Shaping a nanobody against a BrnT family toxin

The target is a bacterial toxin of the BrnT family. The sequence used, which may be one domain of the protein, is: MKEIIFEWDENKNQLNKVKHRIDFEEAKTVFYDDDAILFDDPDHSLEEERFLILGITEHDKLCIVSHCYRGEDNIIRIISARKATKNETKTYIRFAGGGRL

The binder is a nanobody of 124 residues, starting as: QVQLQESGGGLVQAGGSLRLSCATSTHTLSTYNMAWFRQAPGKEREFVAVLRALGGTTDYANSVKNRFTISRDNAKNTVYLQMNSLKPEDTAVYYCAALSKLVLDYTPENVKNWGQGTQVTVSS

Structure prediction before any mutation:
């Protein structure tokens, strides 16, 4: 049975924790938000297409998580995470409701 | 809320083709795995095809590989199932379904939302 696997660069994880106060262990919980919204990320390398997911972490923070897919799309590599902007928050509330925010 | 509305079913001769459509709510295609299931008389609902939210890849039941194609039109919030080389065994009610984005086991028990279904009848 194929399962979803999360991975990341631990140095990037530590930098993200310092800069954004969000580590990648928390960021991965956004993927378990059934109301999370996926977008293409226009800033990507030539060899790896990147995506954004907007959703709520297990600690009720609304975050944007940049990621890419590996394997047969069962491996999610987390690249960075940050708190959502005001406009991104409006987008999420419009489609998912604001109950947890 | 997620809303799923199928159309395009009908009667077709064996060897023919049909295209099913599933109109979805705004952002549904950006949120859920979108799948087609089918239910023949006296049988359980069975998986046909999925278009994954994560990565945008597809998967198919062995019985329909190379004959059916799942696709989407994001501008129209619509998922399609192109069915070619139809066989009498494909006769069923076809259901559009939404599953959580992390689900990789495409069973009826994991479906969050069902459409109402559209009848496809393939005569010999």

The site on the target combines helix residues such as Phe31, Tyr32 and Phe95, strand residues such as Leu38 and Tyr69, and loops carrying Lys2, Ile4 and the acidic Asp33, Asp34, Asp35 and Asp73. The nanobody meets it with three loops, CDR1, CDR2 and CDR3. Numbering runs sequentially along each chain and follows no antibody scheme.

Nothing here is measured, as every structure and every effect on binding comes from a model. Each round mutates the parent sequence, meaning the best design so far, and is compared with it.

What happens in round 1, when the binder changes threonine 57 to leucine, lysine 101 to methionine, leucine 102 to phenylalanine and leucine 104 to aspartate? On the target, Thr57 hydrogen-bonds to Asp73, Lys101 bonds to the Asp33 backbone, Leu102 lies against Ile4, Phe31 and Tyr32, and Leu104 covers Lys2 through Ile4.

Prediction: The modelled interaction gets much weaker, with no reliable placement of the binder. Polar and nonpolar contacts are disturbed together, so no single mutation can be blamed.

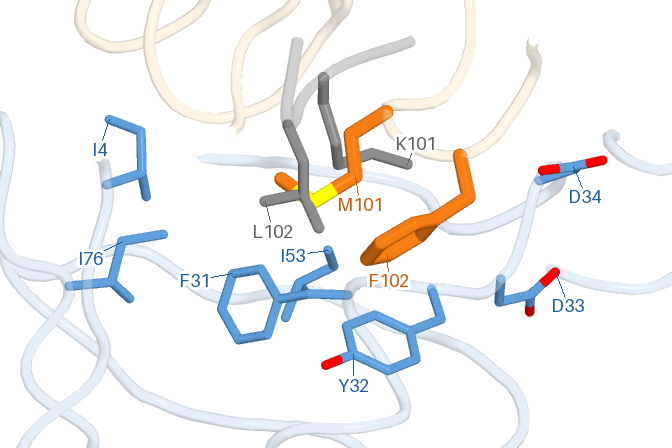
Binder lysine 101 to methionine and leucine 102 to phenylalanine near target Phe31, Tyr32 and Asp33, with old side chains gray, new ones orange and target residues blue. In every panel, a dashed line is a polar contact in that particular model; some don't hold up in repeat predictions, and the text doesn't count them.

How does round 2 fare, with threonine 26 to isoleucine, serine 30 to glycine, leucine 54 to valine and leucine 102 to phenylalanine? Thr26 touches target Phe95, Ser30 shares a backbone hydrogen bond with target Leu38, and Leu54 rests on target Phe31, Leu38 and Tyr69.

Prediction: The set is predicted to be very harmful, leaving no dependable complex. Reshaping both leucines may spoil their fit, though neither is isolated.

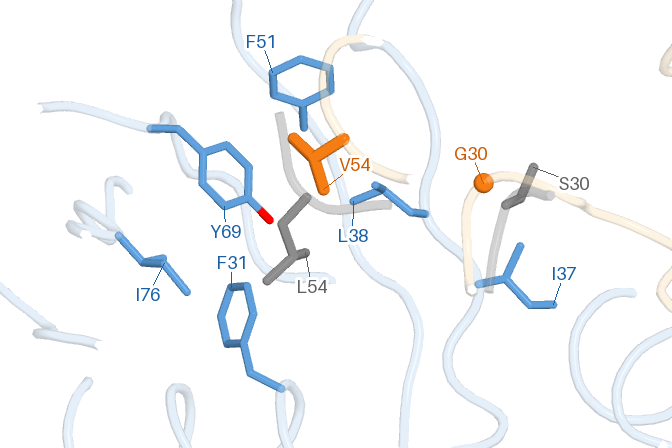
Binder leucine 54 to valine and serine 30 to glycine near target Phe31, Leu38 and Tyr69.

Binder Ser100 hydrogen-bonds to target Asp34. What does serine 100 to lysine do in round 3?

Prediction: Predicted binding is sharply reduced. The lysine only grazes Asp34, and binder Ser30 loses its backbone bond to target Leu38. Opposite charges attract, but this long side chain probably fits badly and shifts the binder.

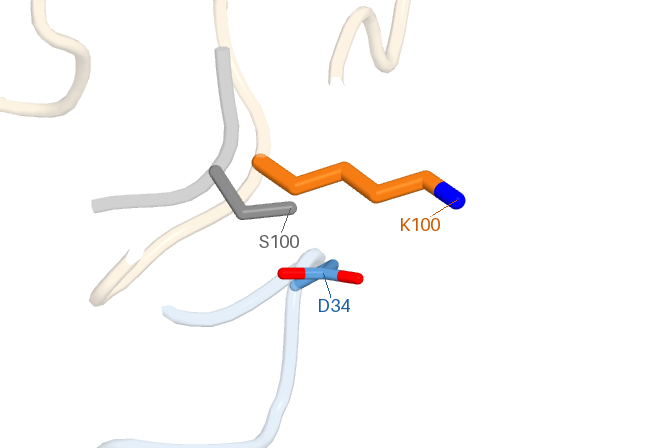
Binder serine 100 to lysine beside target Asp34.

What about serine 30 to methionine in round 4, where the binder's backbone pairs with target Leu38?

Prediction: The modelled interaction gets weaker. Methionine keeps the backbone bond and adds contact with target Ile37, Phe39 and Phe95, so the contacts do not explain the loss.

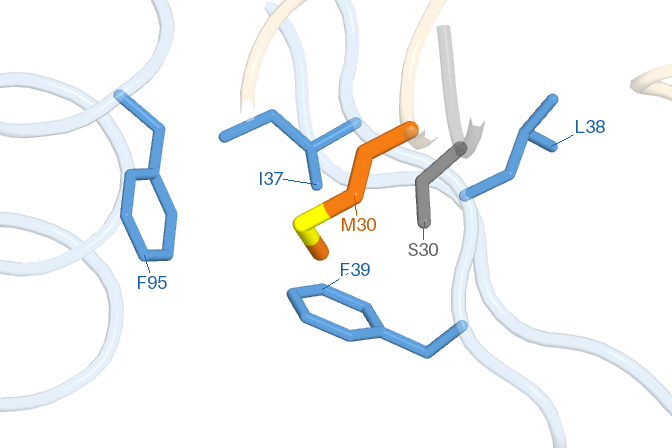
Binder serine 30 to methionine near target Ile37, Leu38, Phe39 and Phe95.

Round 5 combines histidine 27 to leucine, lysine 101 to asparagine, leucine 102 to valine and leucine 104 to tryptophan. His27 leans on target Phe95, and the others are the CDR3 residues spanning target Ile4 and Phe31 through Asp33. What follows?

Prediction: Predicted binding is greatly reduced, and the binder's position becomes uncertain. The loop may not tolerate so many changes of size at once.

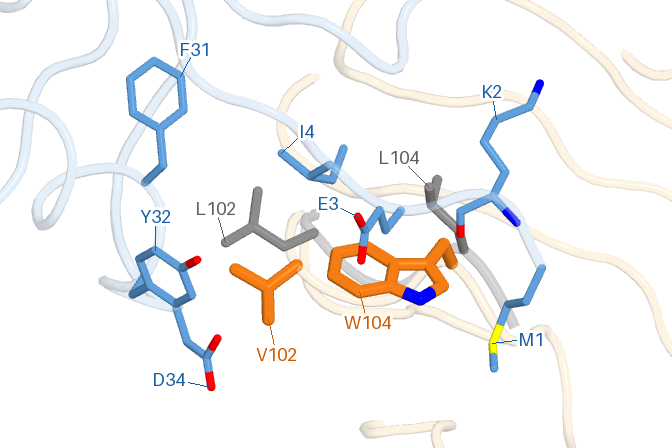
Binder leucine 104 to tryptophan and leucine 102 to valine, laid onto the parent's pose near target Lys2, Ile4 and Phe31.

Round 6 tries alanine 53 to lysine, leucine 54 to phenylalanine, leucine 102 to tyrosine and leucine 104 to valine. Ala53 only brushes target Leu38, while the leucines cover the surface around target Phe31 and Ile4. How does the interface respond?

Prediction: This is predicted to be very harmful, and no convincing complex emerges. Crowding is a plausible cause, since most of the replacements are larger.

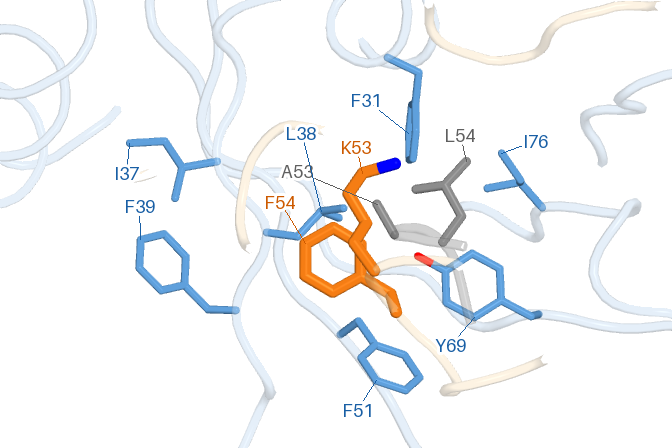
Binder leucine 54 to phenylalanine and alanine 53 to lysine, laid onto the parent's pose near target Phe31, Leu38 and Tyr69.

The binder's own Tyr32 makes only glancing contact with target Asp34 and Asp35. What comes of tyrosine 32 to methionine in round 7?

Prediction: It is predicted to be harmless, but no real gain. Methionine finds no lasting partner, suggesting that the tyrosine contributes little here. The starting sequence remains the parent.

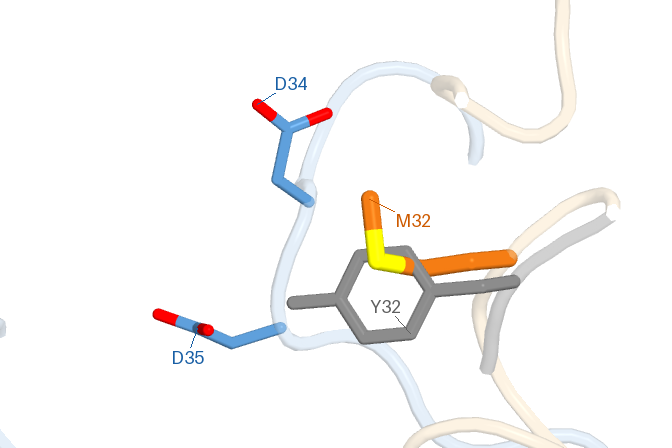
Binder tyrosine 32 to methionine near target Asp34 and Asp35.

In round 8, what does serine 100 to valine do at the binder's hydrogen bond to target Asp34?

Prediction: Predicted binding is improved, and Val100 enters the parent sequence. Valine rests against Asp34, binder Tyr32 gains a hydrogen bond to target Asp35, and binder Thr57 loses its bond to target Asp73. Compactness may matter more here than the hydroxyl.

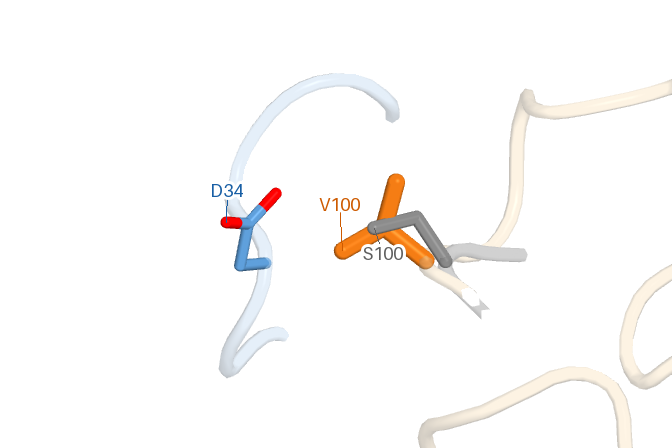
Binder serine 100 to valine beside target Asp34.

Round 9 makes leucine 102 to valine alone. How does the binder fare with a shorter residue against target Ile4, Phe31 and Tyr32?

Prediction: The modelled interaction gets weaker. Val102 still touches target Phe31 and Tyr32, and CDR3 gains backbone bonds to target Ile4 and Lys2. However, CDR1 loses its contacts at target Asp35, Ile37 and Leu38, so one loop may settle in at the other's expense.

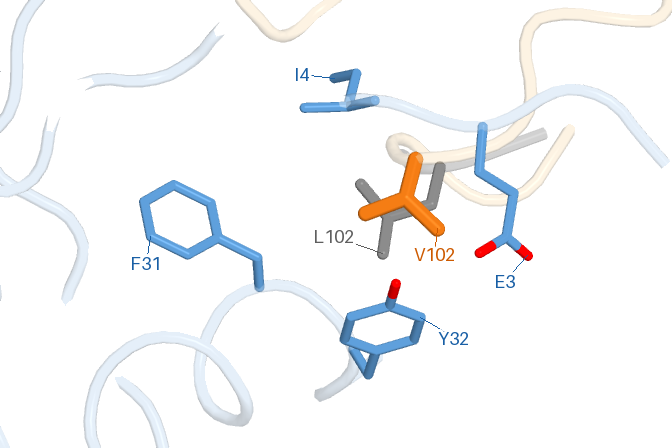
Binder leucine 102 to valine near target Ile4, Phe31 and Tyr32.

Round 10 brings tyrosine 32 to serine, arginine 52 to leucine, leucine 54 to phenylalanine and leucine 102 to methionine. Binder Tyr32 bonds to target Asp35, Arg52 sits near the like-charged target Lys2, and both leucines touch target Phe31. What is the net effect?

Prediction: Predicted binding is strongly reduced, with no trustworthy arrangement of the pair. Any relief of charge repulsion seems outweighed by the other changes.

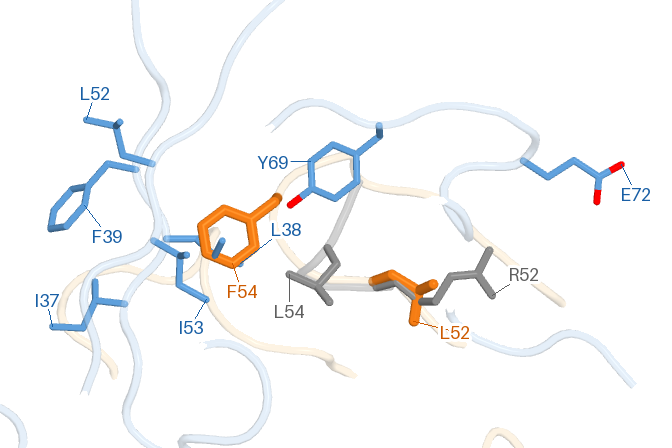
Binder leucine 54 to phenylalanine and arginine 52 to leucine, laid onto the parent's pose near target Leu38, Tyr69 and Glu72.

How does tyrosine 32 to arginine work out in round 11, replacing the binder's hydrogen-bond partner for target Asp35?

Prediction: The mutation is predicted to be very harmful, and the model cannot place the binder reliably. As in round 3, a positive charge near these aspartates is not enough, perhaps because its geometry is unsuitable.

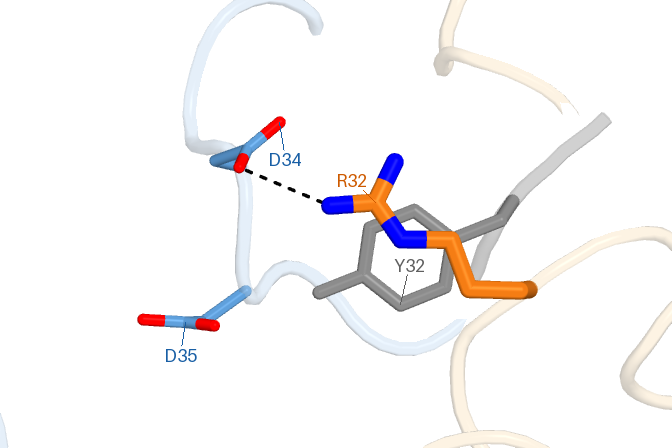
Binder tyrosine 32 to arginine near target Asp34 and Asp35.

What does round 12 give with leucine 102 to tyrosine, at the binder's contact with target Ile4, Phe31 and Tyr32?

Prediction: The modelled interaction gets far weaker, and no settled pose remains. A rigid ring with a polar tip probably cannot fit this nonpolar spot.

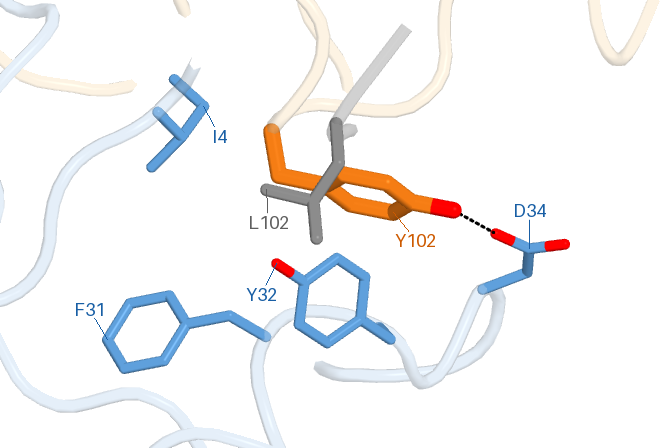
Binder leucine 102 to tyrosine near target Ile4, Phe31 and Tyr32.

Binder Gly55 hardly reaches target Tyr69 and Asp73. What happens with glycine 55 to glutamate in round 13?

Prediction: Predicted binding is heavily reduced, and the docking becomes uncertain. Repulsion between the new carboxylate and Asp73 is a likely reason.

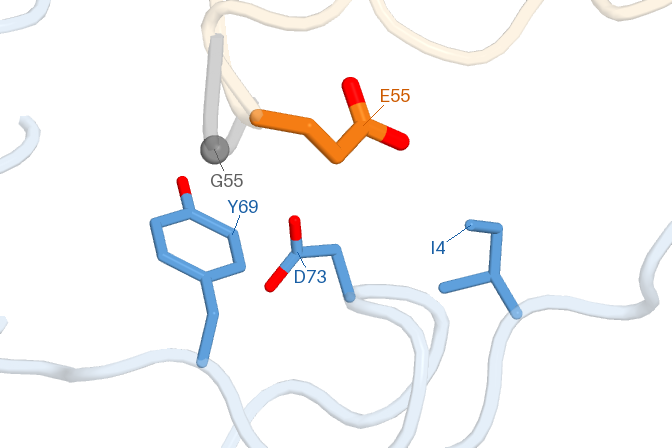
Binder glycine 55 to glutamate near target Tyr69 and Asp73.

Round 14 changes serine 30 to asparagine, again at the backbone bond to target Leu38. Which way does it go?

Prediction: It is predicted to be helpful, and Asn30 joins Val100 in the parent sequence. Asparagine keeps the bond and also lies against Leu38. A modest extension seems to suit this strand better than methionine's long reach.

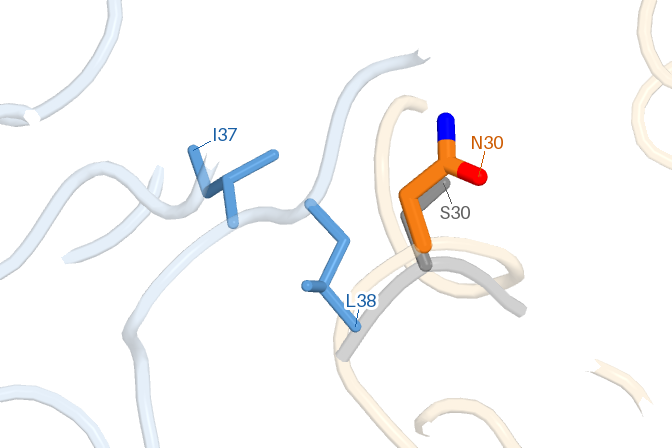
Binder serine 30 to asparagine beside target Ile37 and Leu38.

What does leucine 54 to phenylalanine do by itself in round 15, where the binder meets target Phe31, Leu38 and Tyr69?

Prediction: The modelled interaction gets much weaker. The ring keeps those partners and adds target Ile76, so lost contact is not the explanation. It may simply strain a space that fits leucine.

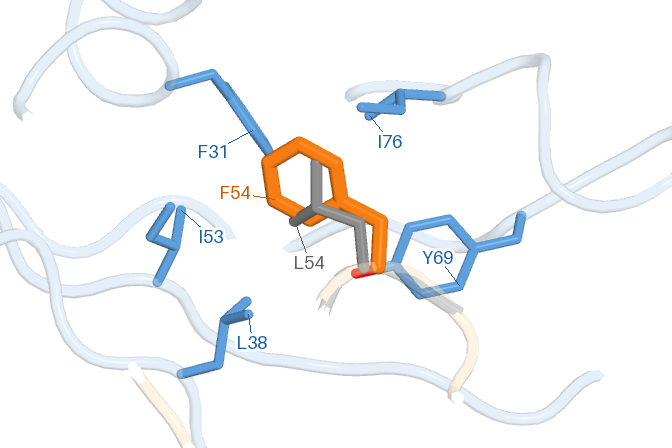
Binder leucine 54 to phenylalanine among target Phe31, Leu38, Tyr69 and Ile76.

In round 16, what follows from glycine 55 to asparagine, at the binder's faint contact with target Tyr69 and Asp73?

Prediction: Predicted binding is reduced. Asparagine touches both residues and bonds to the Asp73 backbone, which leaves the decline unexplained. Possibly, shielding its amide from water costs more than the bond returns.

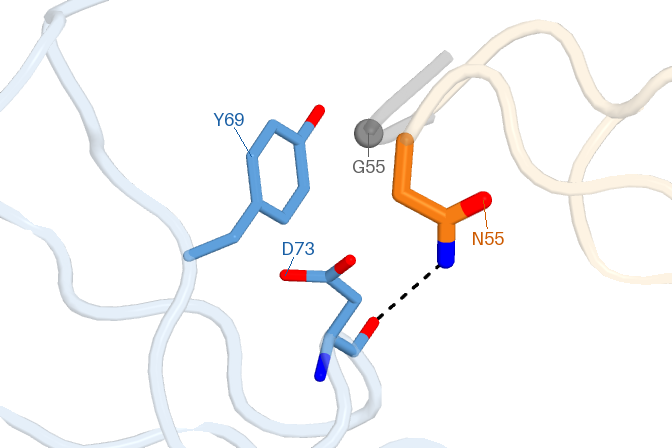
Binder glycine 55 to asparagine near target Tyr69 and Asp73.

In the current parent, binder Leu102 rests mainly on target Tyr32. How does leucine 102 to alanine fare in round 17?

Prediction: This is predicted to be very harmful. Alanine still touches that tyrosine, but binder Lys101 loses contact with target Ile53. A methyl group is probably too small to seat the loop.

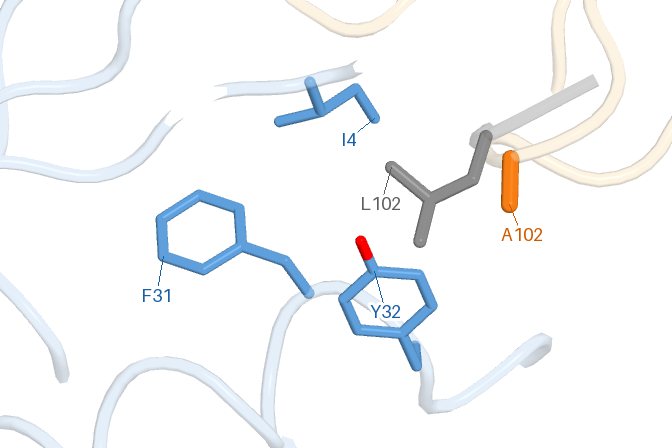
Binder leucine 102 to alanine near target Ile4, Phe31 and Tyr32.

What about tyrosine 32 to tryptophan in round 18, at the binder residue that bonds to target Asp35?

Prediction: Predicted binding is greatly reduced. Tryptophan loses that bond and only skims target Asp34, while binder Asn30 no longer lies against target Leu38. Since methionine was tolerated earlier, bulk may matter more than the missing hydroxyl.

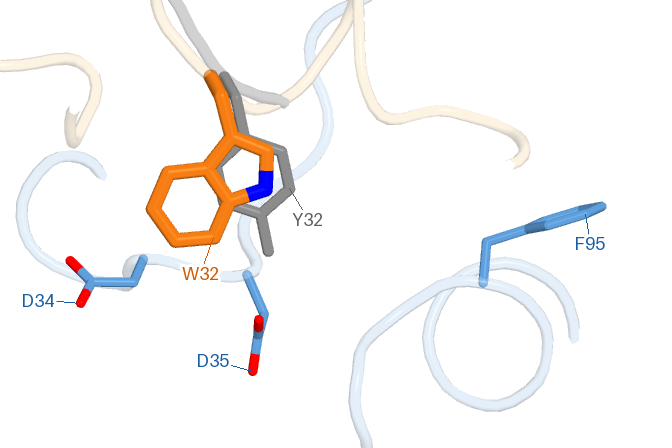
Binder tyrosine 32 to tryptophan near target Asp34, Asp35 and Phe95.

Round 19 combines glycine 55 to phenylalanine, valine 100 to serine, leucine 102 to valine and valine 103 to aspartate. On the target, Gly55 skirts Tyr69 and Asp73, Val100 touches Asp34, Leu102 touches Tyr32, and Val103 has no steady partner. What results?

Prediction: The modelled interaction gets stronger, and all four mutations are kept. Phe55 spreads over target Tyr69, Asp73, Asn74 and Ile76. Ser100 bonds to target Asp34 again, Val102 meets target Ile4, Phe31 and Tyr32, and Asp103 makes no stable contact. Binder Arg52 and Lys112 gain salt bridges to target Asp73 and Asp34 respectively, while binder Tyr32 loses its bond to target Asp35. The ring's added surface may offset valine 102, which was unfavorable alone, but no mutation can be credited separately.

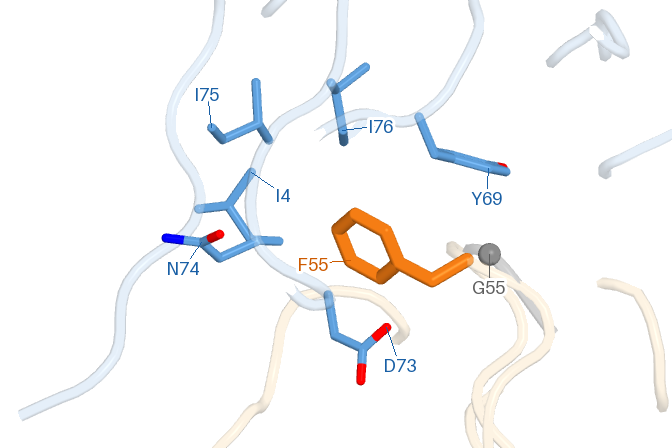
Binder glycine 55 to phenylalanine near target Tyr69, Asp73, Asn74 and Ile76.

This is the best design overall, with a confidently modelled interface and predicted binding far better than at the start. It carries Asn30, Phe55, Val102 and Asp103, with position 100 back to serine: QVQLQESGGGLVQAGGSLRLSCATSTHTLNTYNMAWFRQAPGKEREFVAVLRALFGTTDYANSVKNRFTISRDNAKNTVYLQMNSLKPEDTAVYYCAALSKVDLDYTPENVKNWGQGTQVTVSS

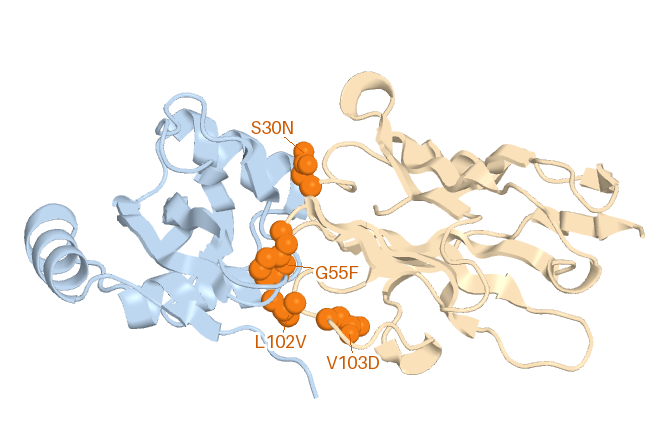
The final complex, with the target pale blue, the binder pale orange and side chains that differ from the start as orange spheres.

What, then, does this target want? The predictions favor medium-sized aliphatic side chains on its nonpolar patch: leucine at binder position 54, and leucine or, in a suitable combination, valine at 102, with Leu104 retained over target Lys2 through Ile4. They favor asparagine at 30, pairing with target Leu38, and a compact serine or valine at 100. Phenylalanine at 55 suits the surface by target Tyr69, though it appears only alongside other mutations. The best design also keeps binder Arg52 and Thr57 at target Asp73, and Lys101 and Lys112 at the acidic loop around target Asp34.

The predictions argue against phenylalanine at binder position 54, tyrosine or alanine at 102, glutamate or asparagine at 55, methionine at 30, lysine at 100, and arginine or tryptophan at 32. Throughout, they favor a good fit over added contacts or opposite charge alone.